Editing a minibinder against a Polistes acyl-CoA-binding protein

The target was a putative acyl-CoA-binding protein from Polistes, with this sequence: MSLDEKFTKASEDVKKLSYKPSNACLLELYSLYKQATVGDCDTGKPNILEFEKKAKWEAWNKIKGMSQDEAKEKYITKANELMKLDEKNDS

The starting design was a 63-residue minibinder: SLEEAIEITETMIKTLQSILRTVMKIKKELGESGSEELSEIIKILIEIIEILFDIYFYLLEQQ

Structure prediction before any mutation:
Amino acid sequence: MSLDEKFTKASEDVKKLSYKPSNACLLELYSLYKQATVGDCDTGKPNILEFEKKAKWEAWNKIKGMSQDEAKEKYITKANELMKLDEKNDS
Amino acid sequence: SLEEAIEITETMIKTLQSILRTVMKIKKELGESGSEELSEIIKILIEIIEILFDIYFYLLEQQ
């Protein structure tokens, strides 16, 4: 499978997890997904009173400069780690 | 544990955000008389929240 096909499959598979990952894991996936699909963060700082918006922006902005291909690879790796945990925990 | 520290930091941020919202509401209701002391408290709360976000992301990097 191509990198893009693996990335797309990983993004679909992570939605099917039988448990909810921690907010930290969800932020990492979000940042890598945005970097992979959009590239560098190009939006302004969100309102400090909005925890989720602020956290998402900070996570994405922090990896500014990472290539889209590298972001796809890291996303796939993280998603696979979460899916391995799901298999062991459900067993 | 690292994961517990992350969750505590998130909780602290959300708590301070709630406090900040309340102080901003009080300042708005008091108008001009709700003055410089409330503005200074708001400034301090913003600074603490910014520091806590920095800690939060530092902890995420340690995973």

The site on the target took in a hydrophobic patch of I48, L49 and F51, a helical surface carrying K54, A55, E58 and K62, and a corner formed by S22, N23, A24 and L27. The binder faced it with two helices.

All structures and binding effects were computed, not measured. Each design was built on and compared with the best so far, called the reference, which at first was the starting design.

The first design combined E10G and F57L. On the binder's first helix, E10 hydrogen-bonded to target N23 and lay against F51; on its second, F57 covered target A55, E58 and A59. The predicted call was reduced binding. No reliable bound structure emerged, and either the lost side chain or the lost ring could have been responsible.

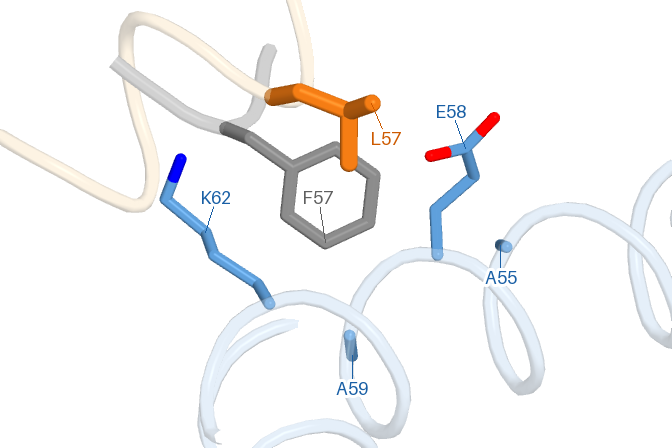
F57L is shown with the old side chain gray, the new one orange, and target A55, E58, A59 and K62 blue. Here and below, any dashes link polar atoms that lie close in one sampled model; only those that persist from model to model count as bonds in the text.

Next came Q17P, at a first-helix glutamine that hydrogen-bonded to the backbone of target I48 and rested against L49 and F51. The variant's predicted grip was looser than before. Its placement was uncertain, but proline cannot donate that hydrogen bond and may also have distorted the helix.

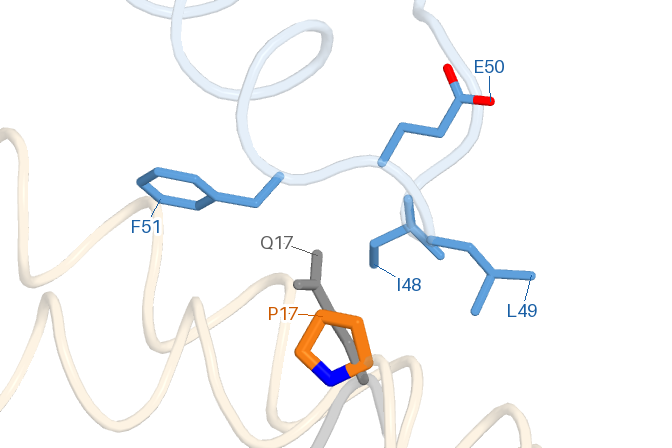
Q17P is shown with target I48, L49, E50 and F51.

E10D shortened the glutamate that reached target N23 and F51. Scoring placed its predicted binding below the reference, with no dependable picture of the contacts. Since the charge was unchanged, the likely cost lay in aspartate's shorter reach or its poorer fit to a helix.

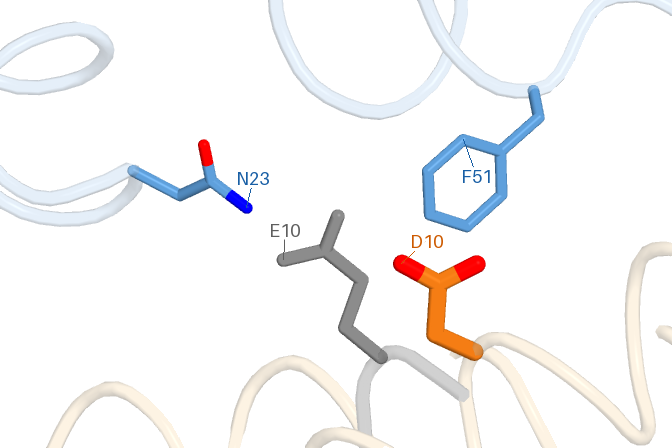
E10D appears beside target N23 and F51.

I6D and Y58K put a charge on each helix, replacing residues that had no consistent contact with the target. Carrying both, the binder was predicted to interact far more strongly, and this design became the reference. D6 only grazed target N23, and K58 made no lasting contact. Elsewhere, binder E3 now met target S22, binder F53 reached I48, and binder Q63 reached A24. The binder may have settled differently on the site, though the gain could not be assigned to either edit alone.

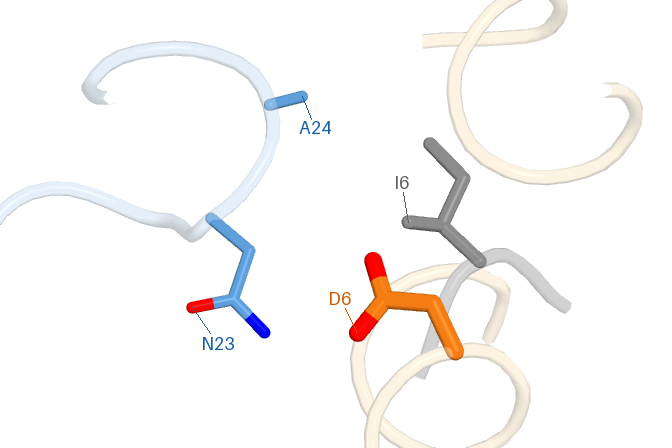
I6D is drawn near target N23 and A24.

F57A removed the ring lying over target A55 and E58. Against the new reference, the modelled hold was far looser. A57 touched target E58 and K62 but not A55, and binder E3 and Q63 lost their contacts. Binder I46 met target I48, while binder E50 formed a salt bridge with K54 but approached the like-charged E58. The ring probably helped seat the second helix.

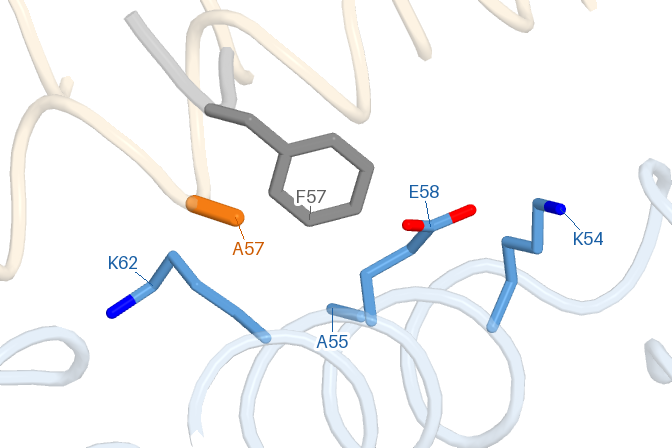
F57A is shown with target K54, A55, E58 and K62.

D6M replaced the aspartate that brushed target N23. The prediction was sharply reduced binding, with no trustworthy arrangement of the complex. K58 was still present, so position 6 mattered in its own right. A small polar group seemingly suited the neighbourhood of that asparagine better than a hydrophobic one.

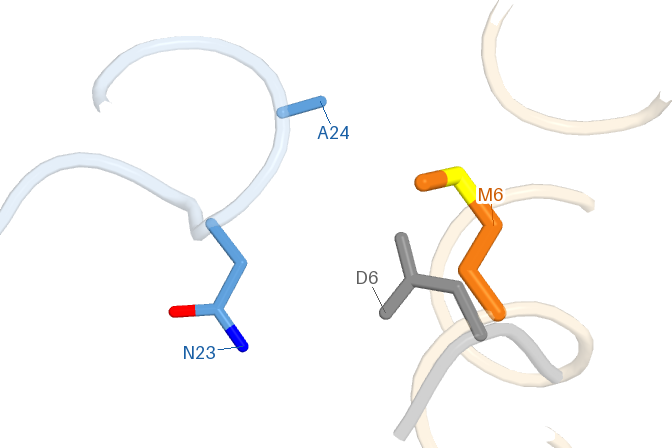
D6M appears near target N23 and A24.

F53W enlarged a second-helix ring that sat among target I48, F51 and K54. The computed grip was much looser than before. Tryptophan kept F51 and K54 but traded I48 for A55, while binder I46 came against target I48. The larger ring presumably fitted this hydrophobic spot less well.

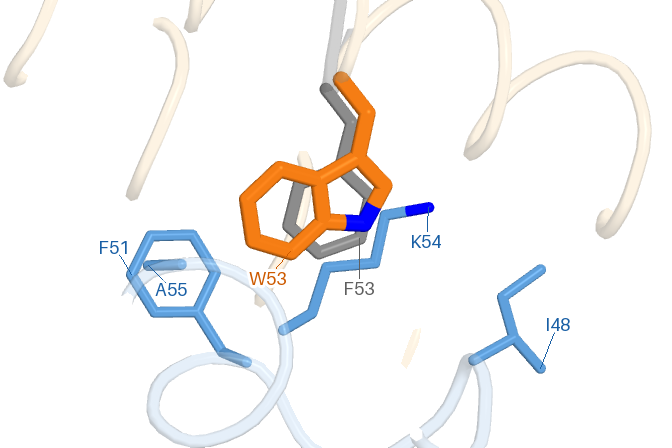
F53W is drawn among target I48, F51, K54 and A55.

Q17Y and Q63I changed the glutamine bonded to the target's I48 backbone and the terminal glutamine touching target A24. In predicted binding, the pair fell far below the reference. No convincing complex was found. Tyrosine may have been too bulky to preserve the backbone bond, but the edits' effects could not be separated.

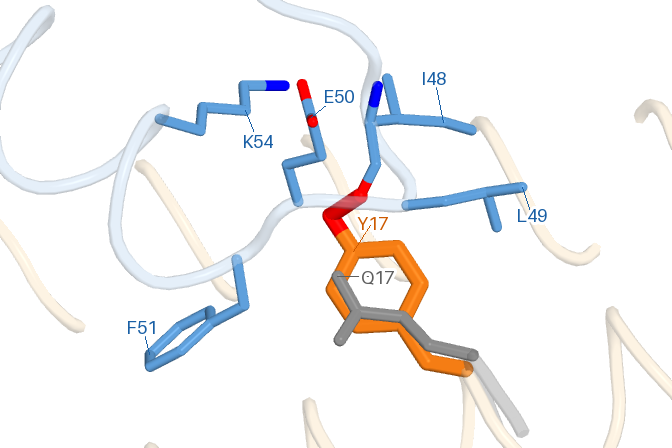
Q17Y is shown with target I48, L49, E50, F51 and K54.

E3L and Q17V put hydrophobic residues where the binder had met target S22 and the patch around L49, respectively. With these, the interaction was expected to be far weaker than the reference's. The new contacts were unresolved. Valine has no side-chain hydrogen bond to offer and is a modest helix former, although E3L may also have contributed.

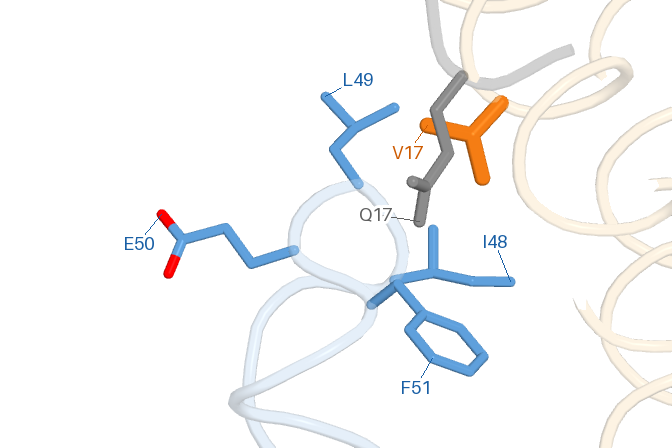
Q17V appears beside target I48, L49, E50 and F51.

L60I swapped a leucine near the end of the second helix, resting on target A24, for its isomer. The predicted hold was firmer, and this design became the reference, with I6D and Y58K carried along. I60 lay against target N23, A24 and L27, and binder D6 gained a hydrogen bond to N23. Branching closer to the backbone apparently fitted this corner more snugly.

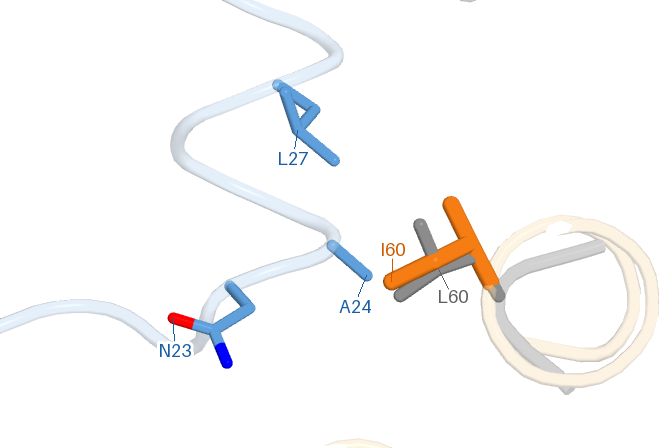
L60I is drawn with target N23, A24 and L27.

Q17M and E61Q altered the binder's hydrogen-bond donor to target I48 and its salt-bridge partner for target K62. The predicted call was greatly reduced binding. M17 still touched target L49 and F51, and Q61 still touched K62, but both polar links were gone, as was the bond from binder D6 to N23. Binder E50 gained a salt bridge to K54, and binder F57 reached A59. Those additions apparently could not make up for the lost polar contacts.

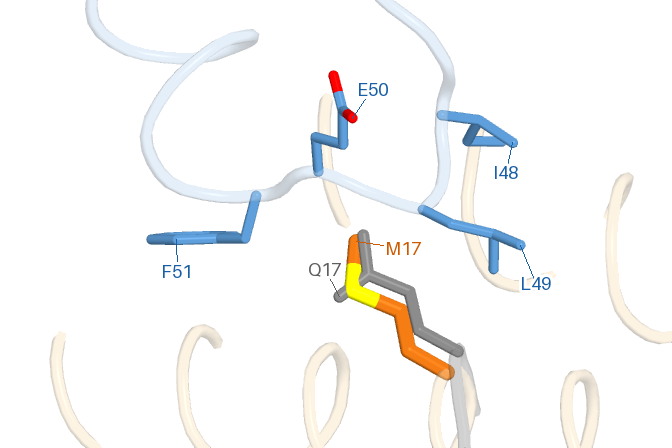
Q17M is shown beside target I48, L49, E50 and F51.

E32G, in the binder's connecting loop, came with D54K, on its second helix; neither original residue steadily touched the target. The modelled grip was about as tight as before, and the edits were not kept. The new residues also stayed out of the interface, which probably explained the tolerance.

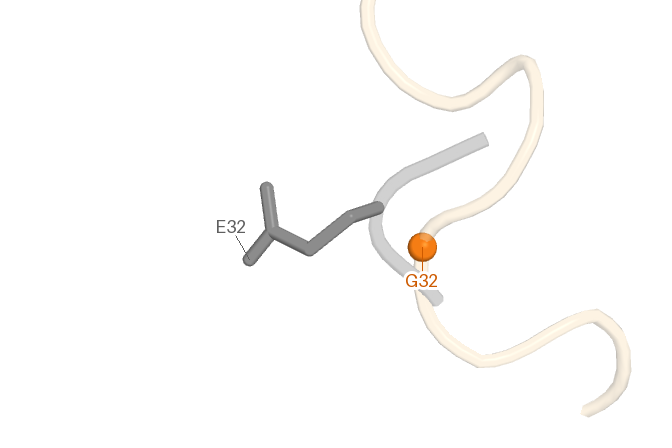
E32G is shown with no target residue close enough to draw.

E7F and E10N replaced a glutamate that skimmed target N23 and another that leaned on target F51. Scoring put the expected binding far below the reference, and the binder could not be placed with confidence. Shortening position 10 may have hurt again, though a bulky ring near the polar N23 was another possible cause.

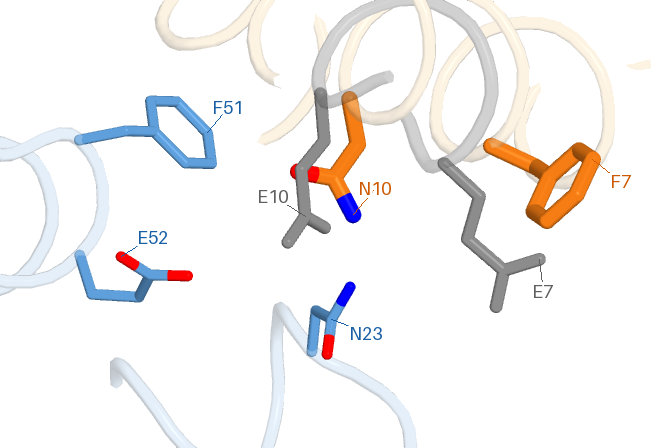
E10N and E7F appear with target N23, F51 and E52.

F57A was then made in the reference containing I60, where the ring still covered target A55 and E58. Carrying it, the binder formed a weaker predicted interaction. A57 made only glancing contact with target K62, suggesting again that a methyl group was too small to cover this surface.

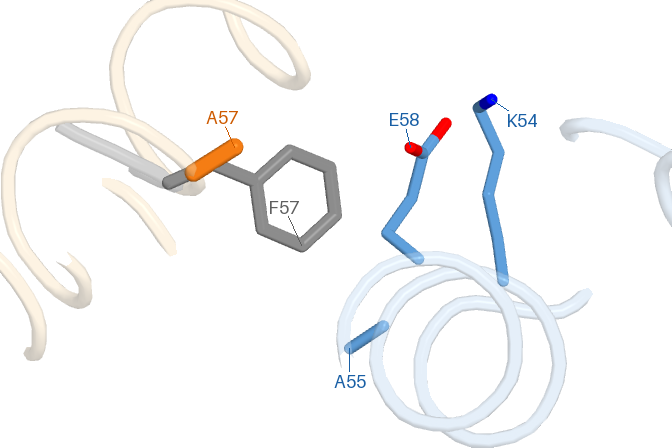
F57A is drawn beside target K54, A55 and E58.

I46Y and F53G changed an isoleucine at the fringe of target I48 and the ring nestled among I48, F51 and K54. Judged against the reference, the computed hold was far looser. No clear binding geometry emerged. Glycine probably left a gap and destabilized the helix, while the tyrosine's own effect remained unknown.

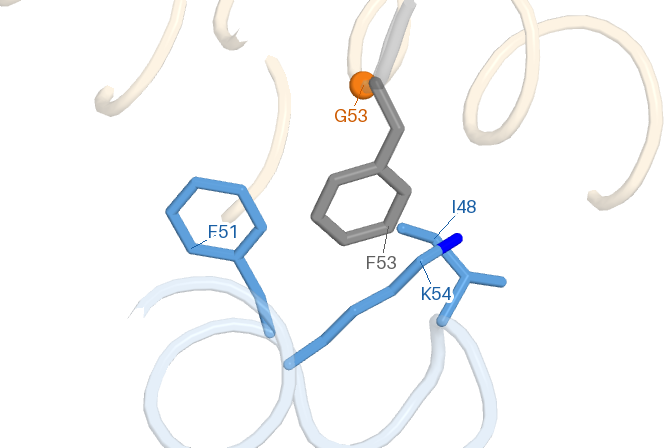
F53G is shown among target I48, F51 and K54.

Q17E put an acid in place of the amide bonded to the target's I48 backbone. The prediction was reduced binding. E17 touched target I48, L49 and F51, but its hydrogen bond moved to the F51 backbone. Target I48 also gained contact with binder I46 and lost it with binder E50. A charged glutamate cannot donate to a backbone carbonyl, which likely explained why a similar shape was not enough.

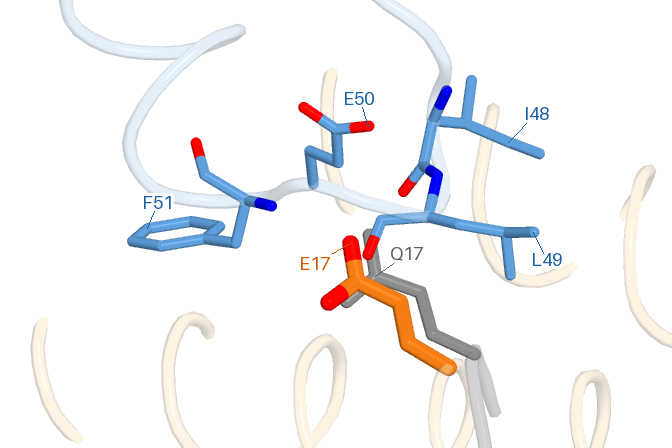
Q17E appears with target I48, L49, E50 and F51.

R21K and F57E replaced the arginine that lay on target L49 and bonded to its backbone, along with the ring over target A55 and E58. The predicted grip was much looser than before. K21 touched L49 without the hydrogen bond, E57 touched only E58, and binder F53 lost target I48. Lysine's shorter reach and an acid placed beside another acid were both plausible causes.

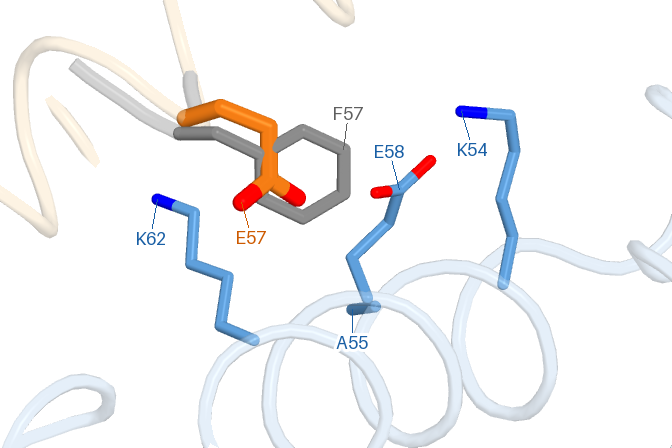
F57E is drawn with target K54, A55, E58 and K62.

The best design overall carried I6D, Y58K and L60I. It had a confidently modelled interface and was predicted to bind far better than the start. Its sequence was: SLEEADEITETMIKTLQSILRTVMKIKKELGESGSEELSEIIKILIEIIEILFDIYFKLIEQQ

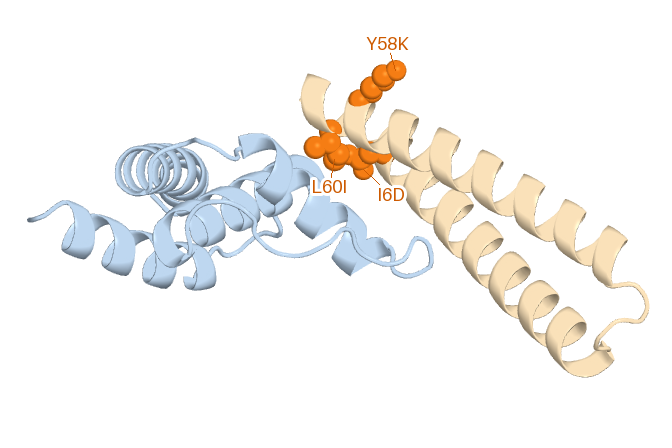
The final complex is shown with the target pale blue, the binder pale orange, and side chains that differ from the start as orange spheres.

Taken together, the predictions favored a binder that surrounded target I48, L49 and F51 while hydrogen-bonding to the backbone there. On the binder, that meant phenylalanine rather than tryptophan at 53, glutamine at 17 and the full length of glutamate at 10, with I13, K14, L20, I49, E50 and Y56 supplying packing that no edit tested. Along the target's helical surface, they favored a large ring at 57. Arginine at 21 and glutamate at 61 made polar links that appeared worth keeping, though each was changed only alongside another edit. Near target N23, the preference was for aspartate at 6 and isoleucine at 60.

The predictions argued against shrinking the rings at 53 and 57, removing the donor at 17, or making position 6 hydrophobic. Even mild substitutions at the interface could lower predicted binding, whereas drastic ones at binder positions 32 and 54, outside it, together left predicted binding about the same.